Mutating an antibody Fv against a DUF5615 domain-containing protein

The antibody covered a mostly helical surface of a DUF5615 domain-containing protein from Phycisphaerae, where charged side chains lay beside a hydrophobic patch. All structures and binding effects described here were inferred by computation, and none was observed in an experiment.

The target sequence, possibly a single domain of the protein, was: MKVLLDENLPHDLRRLIVGRDCFTVAYMKWNGLTNGKLLATAADAGFDVMLTLDAGIEFQHDVRQLPLSVMIVRARTSDMDDLAPLVPAILQHLAKLEPRSVVKVS

The starting heavy and light variable domains were: VH: QVQLQQPGAELVKPGASVKLSCKASGYTNPNAFMHWVKQRPGHGLEWIGEIFPVLDVVNYNEKIQKKATLTADKSSSTAFMQLSSLTSEDSAVYYCARRDTRSKDTVWGAGTTVTVSS VL: DILLTQSPAILSVSPGERVSFSCRASQSVLKHLHWYQQRTNGSPRLLIKYATTLVSGIPSRFSGSGSGTDFTLSINSVESEDIANYYCQQTVMLPFTFGSGTKLEIK

This is the structural model for those sequences.
């Protein structure tokens, strides 16, 4: 499973997504792409899911035609203090991820 | 602030194992990575691996021969590295370093000098 | 693995001179490049985090610049206490790697 961390997620988080190939938007050199182009580009690169803090992505795109799955992480902030407690739930949902679906984790 | 306490020296025989400790004291954010770094005399710094004790997540340097096993005891704020099957090549100073995920600062211990001698 | 190449291996300067240390990465590390000082018989001491951010308590004569693959640590007026080895480290990807170091000597 290949996991993309959206630009707003901290780089430290990828080291906690164990058992998956995890990359950031910045590392892929995809900074500044619109959400639609980012999702299409990630799917073409073989990513299975994008993790994001942006709950609005669900309303900005036709969810029936997503090119890959999107996981909306409902953390209070982008700090690791708020993200680390959610990692077990993130891993749990990744293990049962449906293709091209939207998943919310809180 | 945070201080890391390591034993100063360990003298061990070839083929033995040793368990090195690194105790964090002072203000400690539990959401931190504990890193281990090897420095042989006349050589630079080599990253061994890291542990995130809150979640018991461990990452090792896959490019080097695996000698280390990283563990942590959250209740005592202590990280451990066990080194096994020791040879003279394992004689080095072993540092622990703590990276706080909030401040992004890294604090280093004084290091433990491991000497492998018959 | 990301190779960090530091040059030169030894810098020899007079007190009060400006000195610069070079670190080049084999592929982009973005700004995840950090600078350490290690005095003889000492542990590494973080000087600059994320290429350009001076760590609290580090003298303002130290500065860092660069992003991507080319990075520089500078001391604008070298003091005798700055005699040490200087290392760069990348933390953009595992395994984390260090440069081979540059030794600063004072004439």
């Amino acid at each position: 499973m290949k996991v993309l961390l959206d630009e707003n997620l901290p780089h430290d988080l990828r080291r906690l997504i164990v058992g998956r190939d995890c990359f950031t938007v910045a590392y892929m050199k995809w900074n500044g792409l619109t959400n639609g182009k980012l999702l299409a580009t990630a799917a073409d690169a073989g990513f299975d899911v994008m993790l994001t803090l942006d709950a609005g992505i669900e309303f900005q795109h036709d969810v029936r035609q997503l090119p890959l799955s999107v996981m909306i992480v409902r953390a209070r902030t982008s700090d690791m203090d708020d993200l680390a407690p959610l990692v077990p739930a993130i891993l749990q949902h990744l293990a049962k991820l449906e293709p091209r679906s939207v998943v919310k984790v809180s | 602030q945070v201080q890391l306490q390591q034993p100063g020296a360990e003298l061990v025989k070839p083929g033995a194992s040793v368990k090195l400790s690194c105790k964090a004291s002072g203000y400690t954010n539990p959401n931190a990575f504990m890193h281990w770094v090897k420095q042989r005399p006349g050589h630079g710094l080599e990253w061994i691996g890291e542990i995130f004790p809150v979640l018991d997540v461990v990452n090792y340097n896959e490019k080097i021969q695996k000698k280390a096993t990283l563990t942590a005891d959250k209740s005592s704020s202590t990280a451990f590295m066990q080194l096994s099957s020791l040879t003279s090549e394992d004689s080095a100073v072993y540092y622990c370093a703590r990276r706080d995920t909030r401040s992004k600062d890294t604090v280093w211990g004084a290091g433990t000098t491991v000497t492998v001698s018959s | 693995d990301i190779l960090l190449t530091q040059s030169p291996a030894i810098l020899s300067v007079s007190p009060g001179e400006r000195v610069s240390f070079s670190c080049r990465a084999s592929q982009s590390v973005l700004k995840h490049l950090h600078w350490y000082q290690q005095r003889t018989n000492g542990s590494p001491r973080l000087l600059i985090k994320y290429a350009t951010t001076l760590v609290s308590g580090i003298p303002s004569r130290f500065s860092g610049s660069g992003s991507g693959t080319d990075f520089t640590l500078s001391i604008n007026s070298v003091e005798s206490e700055d005699i040490a080895n200087y290392y760069c480290q990348q933390t953009v990807m595992l395994p984390f790697t260090f440069g081979s170091g540059t030794k600063l000597e004072i004439k």

Residues are numbered sequentially along each chain. In the starting model, target Arg15 formed a salt bridge with heavy Glu50 and lay against heavy Phe33, light Leu94 and light Phe96. Heavy CDR-H2 covered the hydrophobic patch around target Leu16, CDR-H3 reached target Asp12 and Asp81, and the light chain met target His11, Arg14, Ala26 and Tyr27. Each variant was made from, and compared with, the best design so far, called the parent.

Heavy Phe33→Thr + heavy Asn59→Trp gave a large predicted loss. Phe33 had rested against target Asp12, Arg15 and Leu16, while Asn59 had hydrogen-bonded to the backbone of target Arg15. Threonine offers much less surface, and tryptophan is far bulkier than asparagine. The variant could not be placed reliably on the target, so its contacts were unknown.

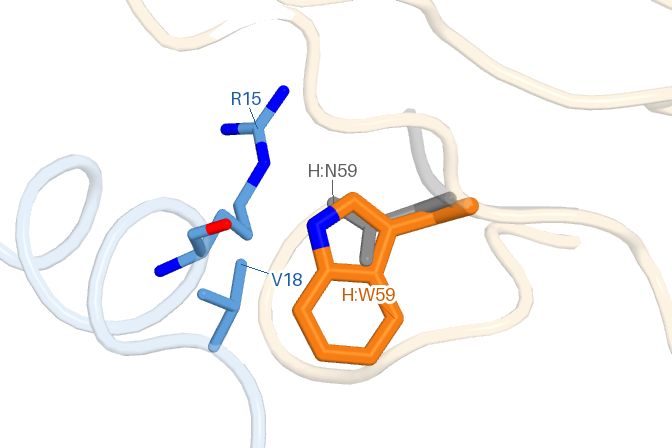
Heavy Asn59→Trp, laid onto the parent's pose near target Arg15 and Val18, with the old side chain gray, the new one orange and target residues blue. Only one of the repeated predictions is pictured each time, with dashes for its possible hydrogen bonds; the text counts only contacts that most of the models share.

Heavy Arg99→Gly + light Phe96→Trp also ranked far worse. Arg99 had formed a salt bridge with target Asp12, whereas glycine made no lasting contact. Trp96 still lay against target Arg15, but heavy Phe33 lost target Asp12 and heavy Arg102 lost its salt bridge to target Asp81. Either mutation could have contributed.

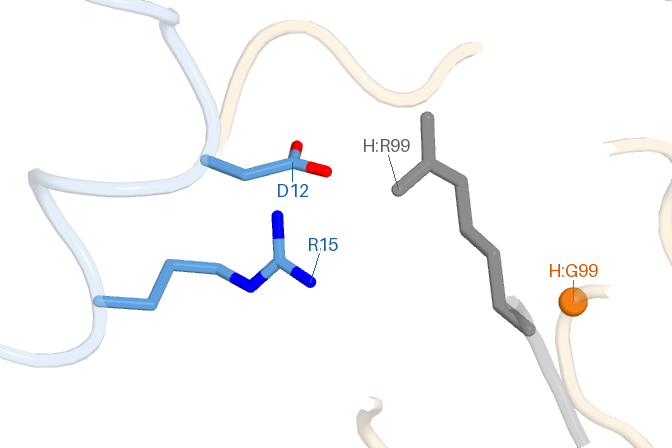
Heavy Arg99→Gly beside target Asp12 and Arg15.

Heavy Arg99→Tyr, made alone, was predicted to be harmful. Tyrosine removed a positive charge close to target Arg15, but gave up the salt bridge to target Asp12 and found no stable contact. Heavy Thr101 and Arg102 also lost their hold on target Met80 and Asp81. Arg99 therefore seemed worth its nearby like charge, perhaps because it also positioned CDR-H3.

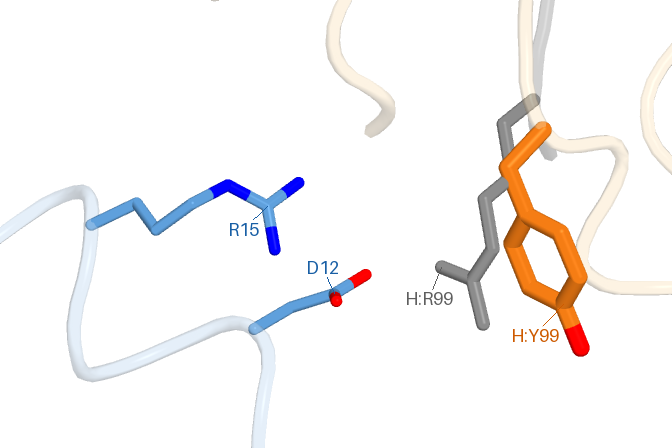
Heavy Arg99→Tyr beside target Asp12 and Arg15.

With heavy Glu50→Asp + light Phe96→Val, the Fv was much less likely to bind, by the model. Both original residues had engaged target Arg15, Glu50 by charge and Phe96 by packing. Shortening both may have left the arginine poorly held, although the variant's pose was too uncertain to show this.

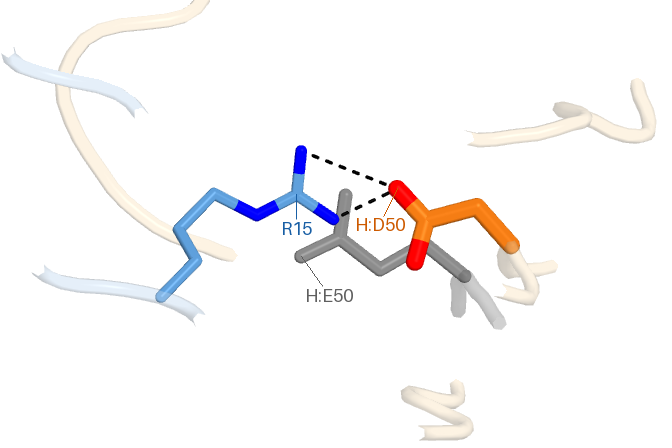
Heavy Glu50→Asp beside target Arg15.

Light Val92→Leu + light Phe96→Gln ranked far below the parent. Leu92 preserved the backbone hydrogen bonds to target His11 and Arg14 and the packing on target Tyr27. The neutral Gln96, however, only grazed target Arg15. Heavy Asn31 gained packing on target Asp81 and Ala84, but CDR-H3 again lost target Met80 and Asp81. The contacts pointed more toward position 96, without isolating it.

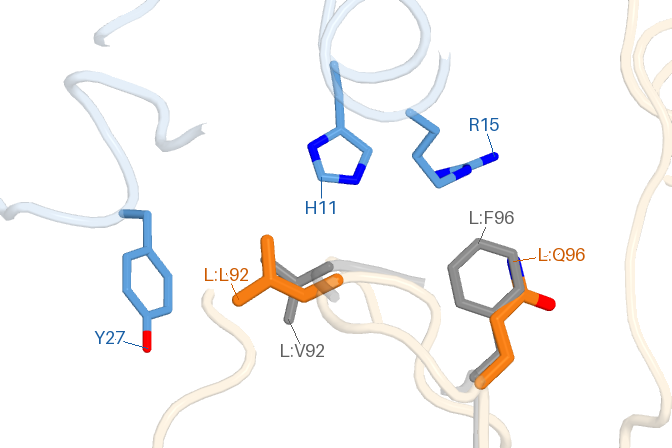
Light Val92→Leu + light Phe96→Gln with target His11, Arg15 and Tyr27.

Heavy Val57→Ile + light Leu94→Thr was predicted to be helpful, and this variant became the parent. Ile57 touched target Leu16 and Val18 as valine had, offering a slightly larger side chain to a hydrophobic surface. Thr94 gave up leucine's packing on target Arg15 without a steady replacement. These contacts did not explain the gain.

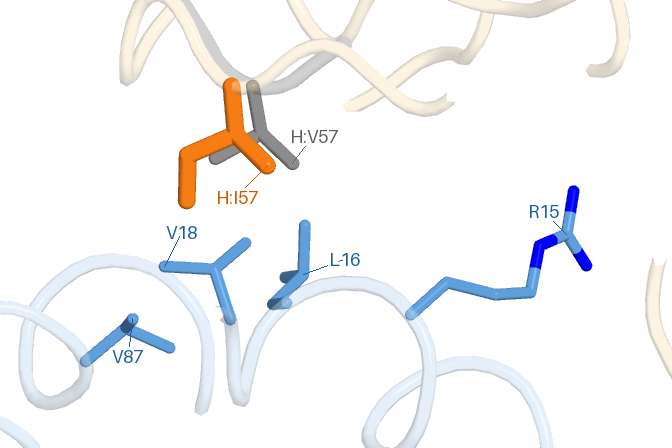
Heavy Val57→Ile near target Arg15, Leu16, Val18 and Val87.

Heavy Asn31→Ser + heavy Arg102→Ser brought a large predicted loss. Asn31 had only brushed the target in this parent, whereas Ser31 packed against target Met80 and Asp81 and hydrogen-bonded to the latter. Ser102, however, could not replace arginine's salt bridge to target Asp81. Heavy Thr101 also left target Met80, and heavy Lys104 lost a salt bridge to target Asp12. The closer fit at position 31 apparently could not offset a disengaged CDR-H3.

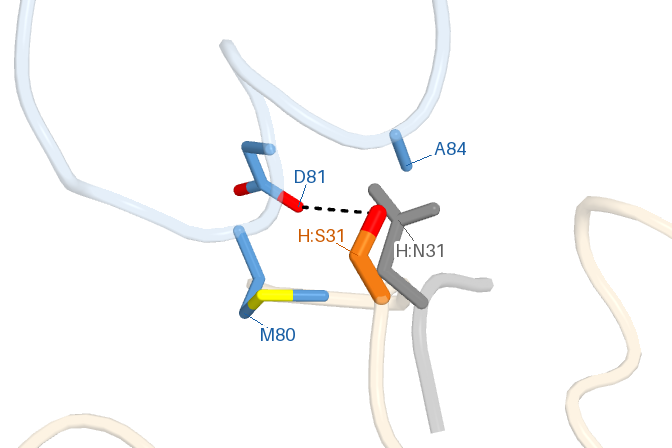
Heavy Asn31→Ser with target Met80, Asp81 and Ala84.

Heavy Met34→Trp ranked better and was carried forward. Neither side chain made steady contact with the target, so the contacts offered no explanation. This position usually points into the core of the heavy domain, and the larger ring may have adjusted the support beneath CDR-H1.

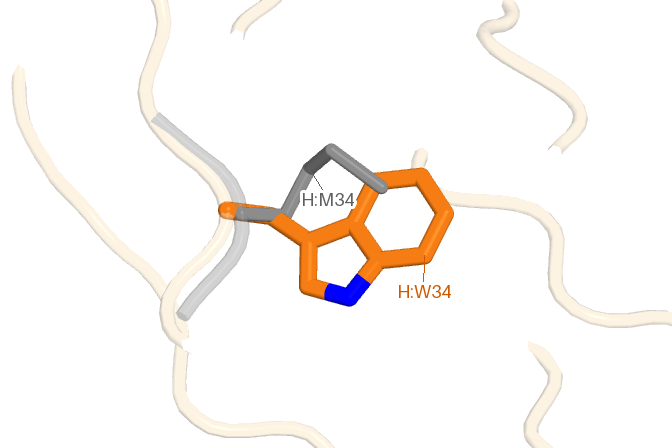
Heavy Met34→Trp, with no target residue close enough to be drawn.

The pair heavy Phe33→Trp + light Phe96→Ile was predicted to be harmful. Trp33 kept target Arg15 and Leu16 but lost target Asp12, and Ile96 scarcely reached target Arg15. Heavy Leu55 gained contact with target Leu16, yet the surroundings of the arginine probably fitted less well.

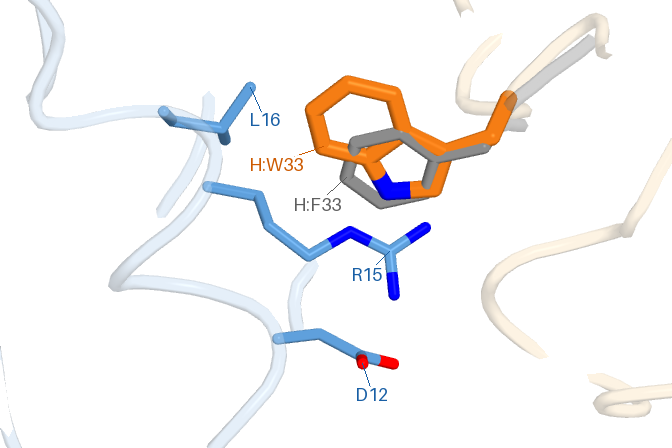
Heavy Phe33→Trp with target Asp12, Arg15 and Leu16.

Heavy Asn31→Tyr + heavy Ile57→Val was harmless by prediction, ranking about level with the parent, which was retained. Tyr31 traded a hydrogen bond to target Asp81 for packing across target Met80, Asp81 and Ala84. Val57 touched target Leu16 and Val18, where isoleucine in this parent had touched only Leu16. The mutations may each have been neutral, or may have offset one another.

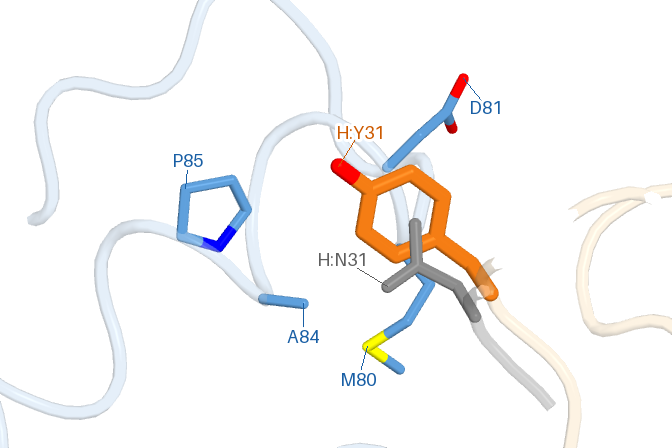
Heavy Asn31→Tyr with target Met80, Asp81, Ala84 and Pro85.

Heavy Phe52→Leu + light Val92→Phe made binding much less likely, by the model. Leu52 kept target Leu16 but no longer reached target Ala84. Phe92 added packing on target His11 but lost the backbone hydrogen bond to target Arg14. Heavy Asn59 also lost its bond to the target Arg15 backbone, and heavy Phe33 left target Asp12. Less bulk at one site and more at the other may have shifted the whole Fv.

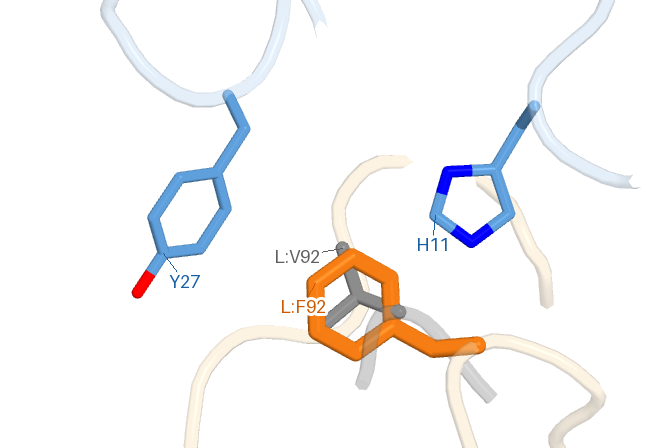
Light Val92→Phe with target His11 and Tyr27.

For heavy Asn31→Tyr + heavy Phe52→Val, the predicted loss was again large. Tyr31 lay against target Ala84 and Pro85, and heavy Asn29 took over hydrogen bonding to target Asp81. Val52 made only marginal contact with target Leu16 and none with target Ala84. Since Tyr31 had been tolerated earlier, removal of the Phe52 ring was the likelier cause.

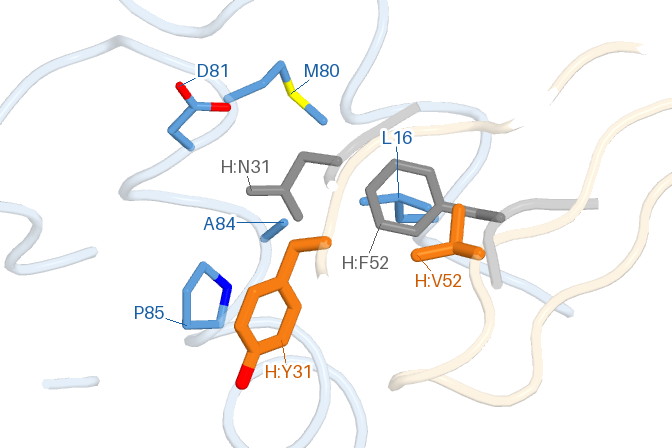
Heavy Asn31→Tyr + heavy Phe52→Val with target Leu16, Met80, Asp81, Ala84 and Pro85.

Heavy Asn31→Tyr + light Phe96→Asp gave a predicted gain and became the parent. Tyr31 packed on target Asp81 and Ala84 in place of asparagine's hydrogen bond. Asp96 replaced packing on target Arg15 with a salt bridge, joining heavy Glu50 at that arginine, and light Thr91 gained backbone hydrogen bonds to target Arg14 and Arg15. Unlike the earlier replacements at light 96, aspartate complemented the arginine's charge. This was a plausible source of the gain, although Asp96 was not tested alone.

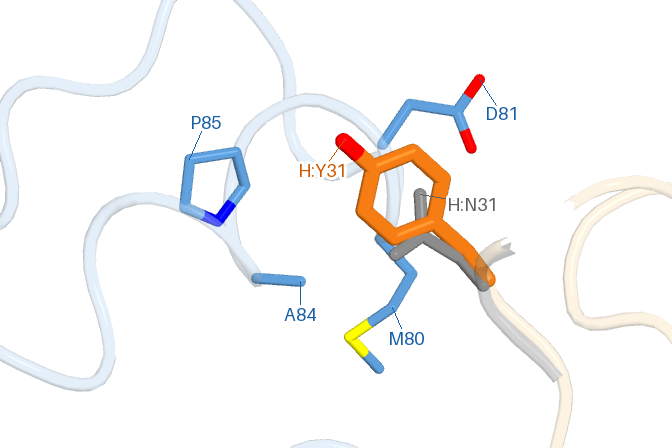
Heavy Asn31→Tyr with target Met80, Asp81, Ala84 and Pro85.

Heavy Tyr31→Trp + heavy Leu55→Ile left the ranking essentially unchanged, and the parent was kept. Trp31 added target Pro85 to tyrosine's contacts. Ile55 added target Leu16 while retaining target Ala84, Val87 and Pro88. This edge of the site seemed to accept similar side chains without rewarding the extra contact.

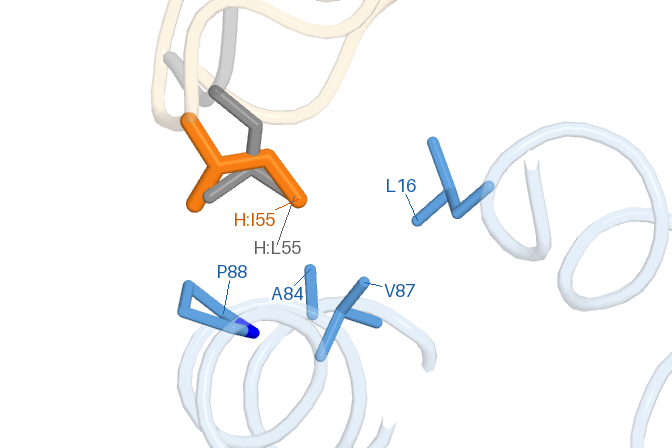
Heavy Leu55→Ile with target Leu16, Ala84, Val87 and Pro88.

Heavy Phe33→Tyr + heavy Phe52→Thr ranked worse than the parent. Tyr33 kept phenylalanine's packing and added a hydrogen bond to the backbone of target Asp12. Thr52 touched target Leu16 but lost target Ala84, as the other smaller residues there had, and light Thr91 lost its bond to target Arg15. Any benefit from the new hydroxyl at position 33 was probably outweighed by the missing ring at 52.

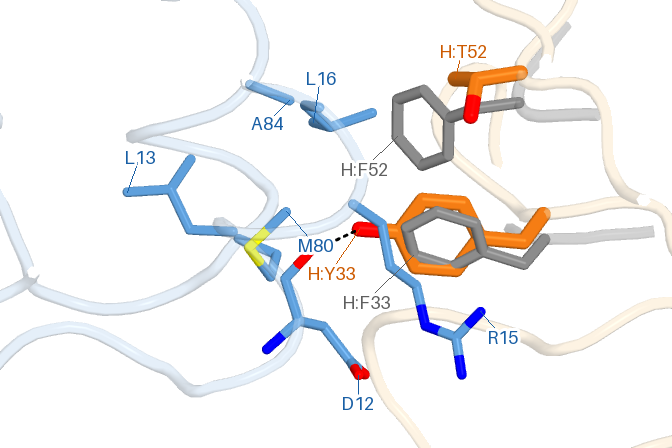
Heavy Phe33→Tyr + heavy Phe52→Thr with target Asp12, Leu13, Arg15, Leu16, Met80 and Ala84.

The best design overall carried heavy Asn31→Tyr + heavy Met34→Trp + heavy Val57→Ile + light Leu94→Thr + light Phe96→Asp. It ranked far better than the start and had a confidently modelled interface, in which light Thr94 now hydrogen-bonded to target Arg14.

Its sequences were: VH: QVQLQQPGAELVKPGASVKLSCKASGYTNPYAFWHWVKQRPGHGLEWIGEIFPVLDIVNYNEKIQKKATLTADKSSSTAFMQLSSLTSEDSAVYYCARRDTRSKDTVWGAGTTVTVSS VL: DILLTQSPAILSVSPGERVSFSCRASQSVLKHLHWYQQRTNGSPRLLIKYATTLVSGIPSRFSGSGSGTDFTLSINSVESEDIANYYCQQTVMTPDTFGSGTKLEIK

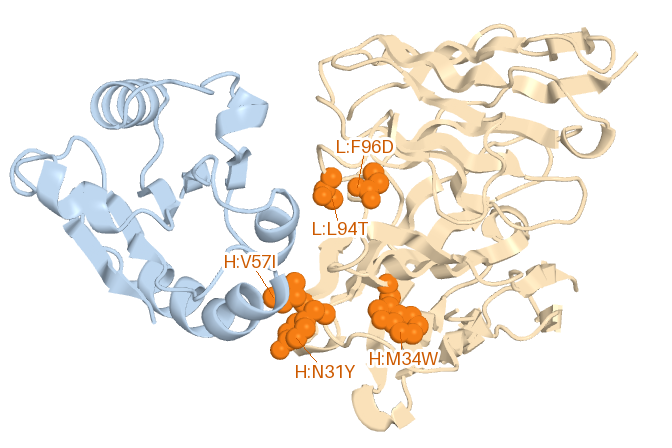
The final complex, with the target pale blue, the Fv pale orange and side chains that differ from the start as orange spheres.

The predictions favored a binder that held target Arg15 between acidic residues, heavy Glu50 and light Asp96, with heavy Phe33 alongside and heavy Asn59 bonded to its backbone. They favored arginines at heavy 99 and 102 for target Asp12 and Asp81. The hydrophobic patch was best served by Phe at heavy 52, spanning target Leu16 and Ala84, with branched aliphatic residues at heavy 55 and 57. Light Thr91 and Val92 supplied backbone hydrogen bonds, heavy 31 accepted an aromatic ring, and heavy Trp34 was favored without contacting the target.

The changes to avoid, by these predictions, were removing either of those CDR-H3 arginines and shrinking heavy Phe52. Variants with a shorter acid at heavy 50, more bulk at light 92, a substitute for heavy Phe33 or an uncharged replacement for light Phe96 also ranked worse. Apart from heavy Arg99→Tyr, these mutations were tested only in pairs, so their individual costs remained uncertain.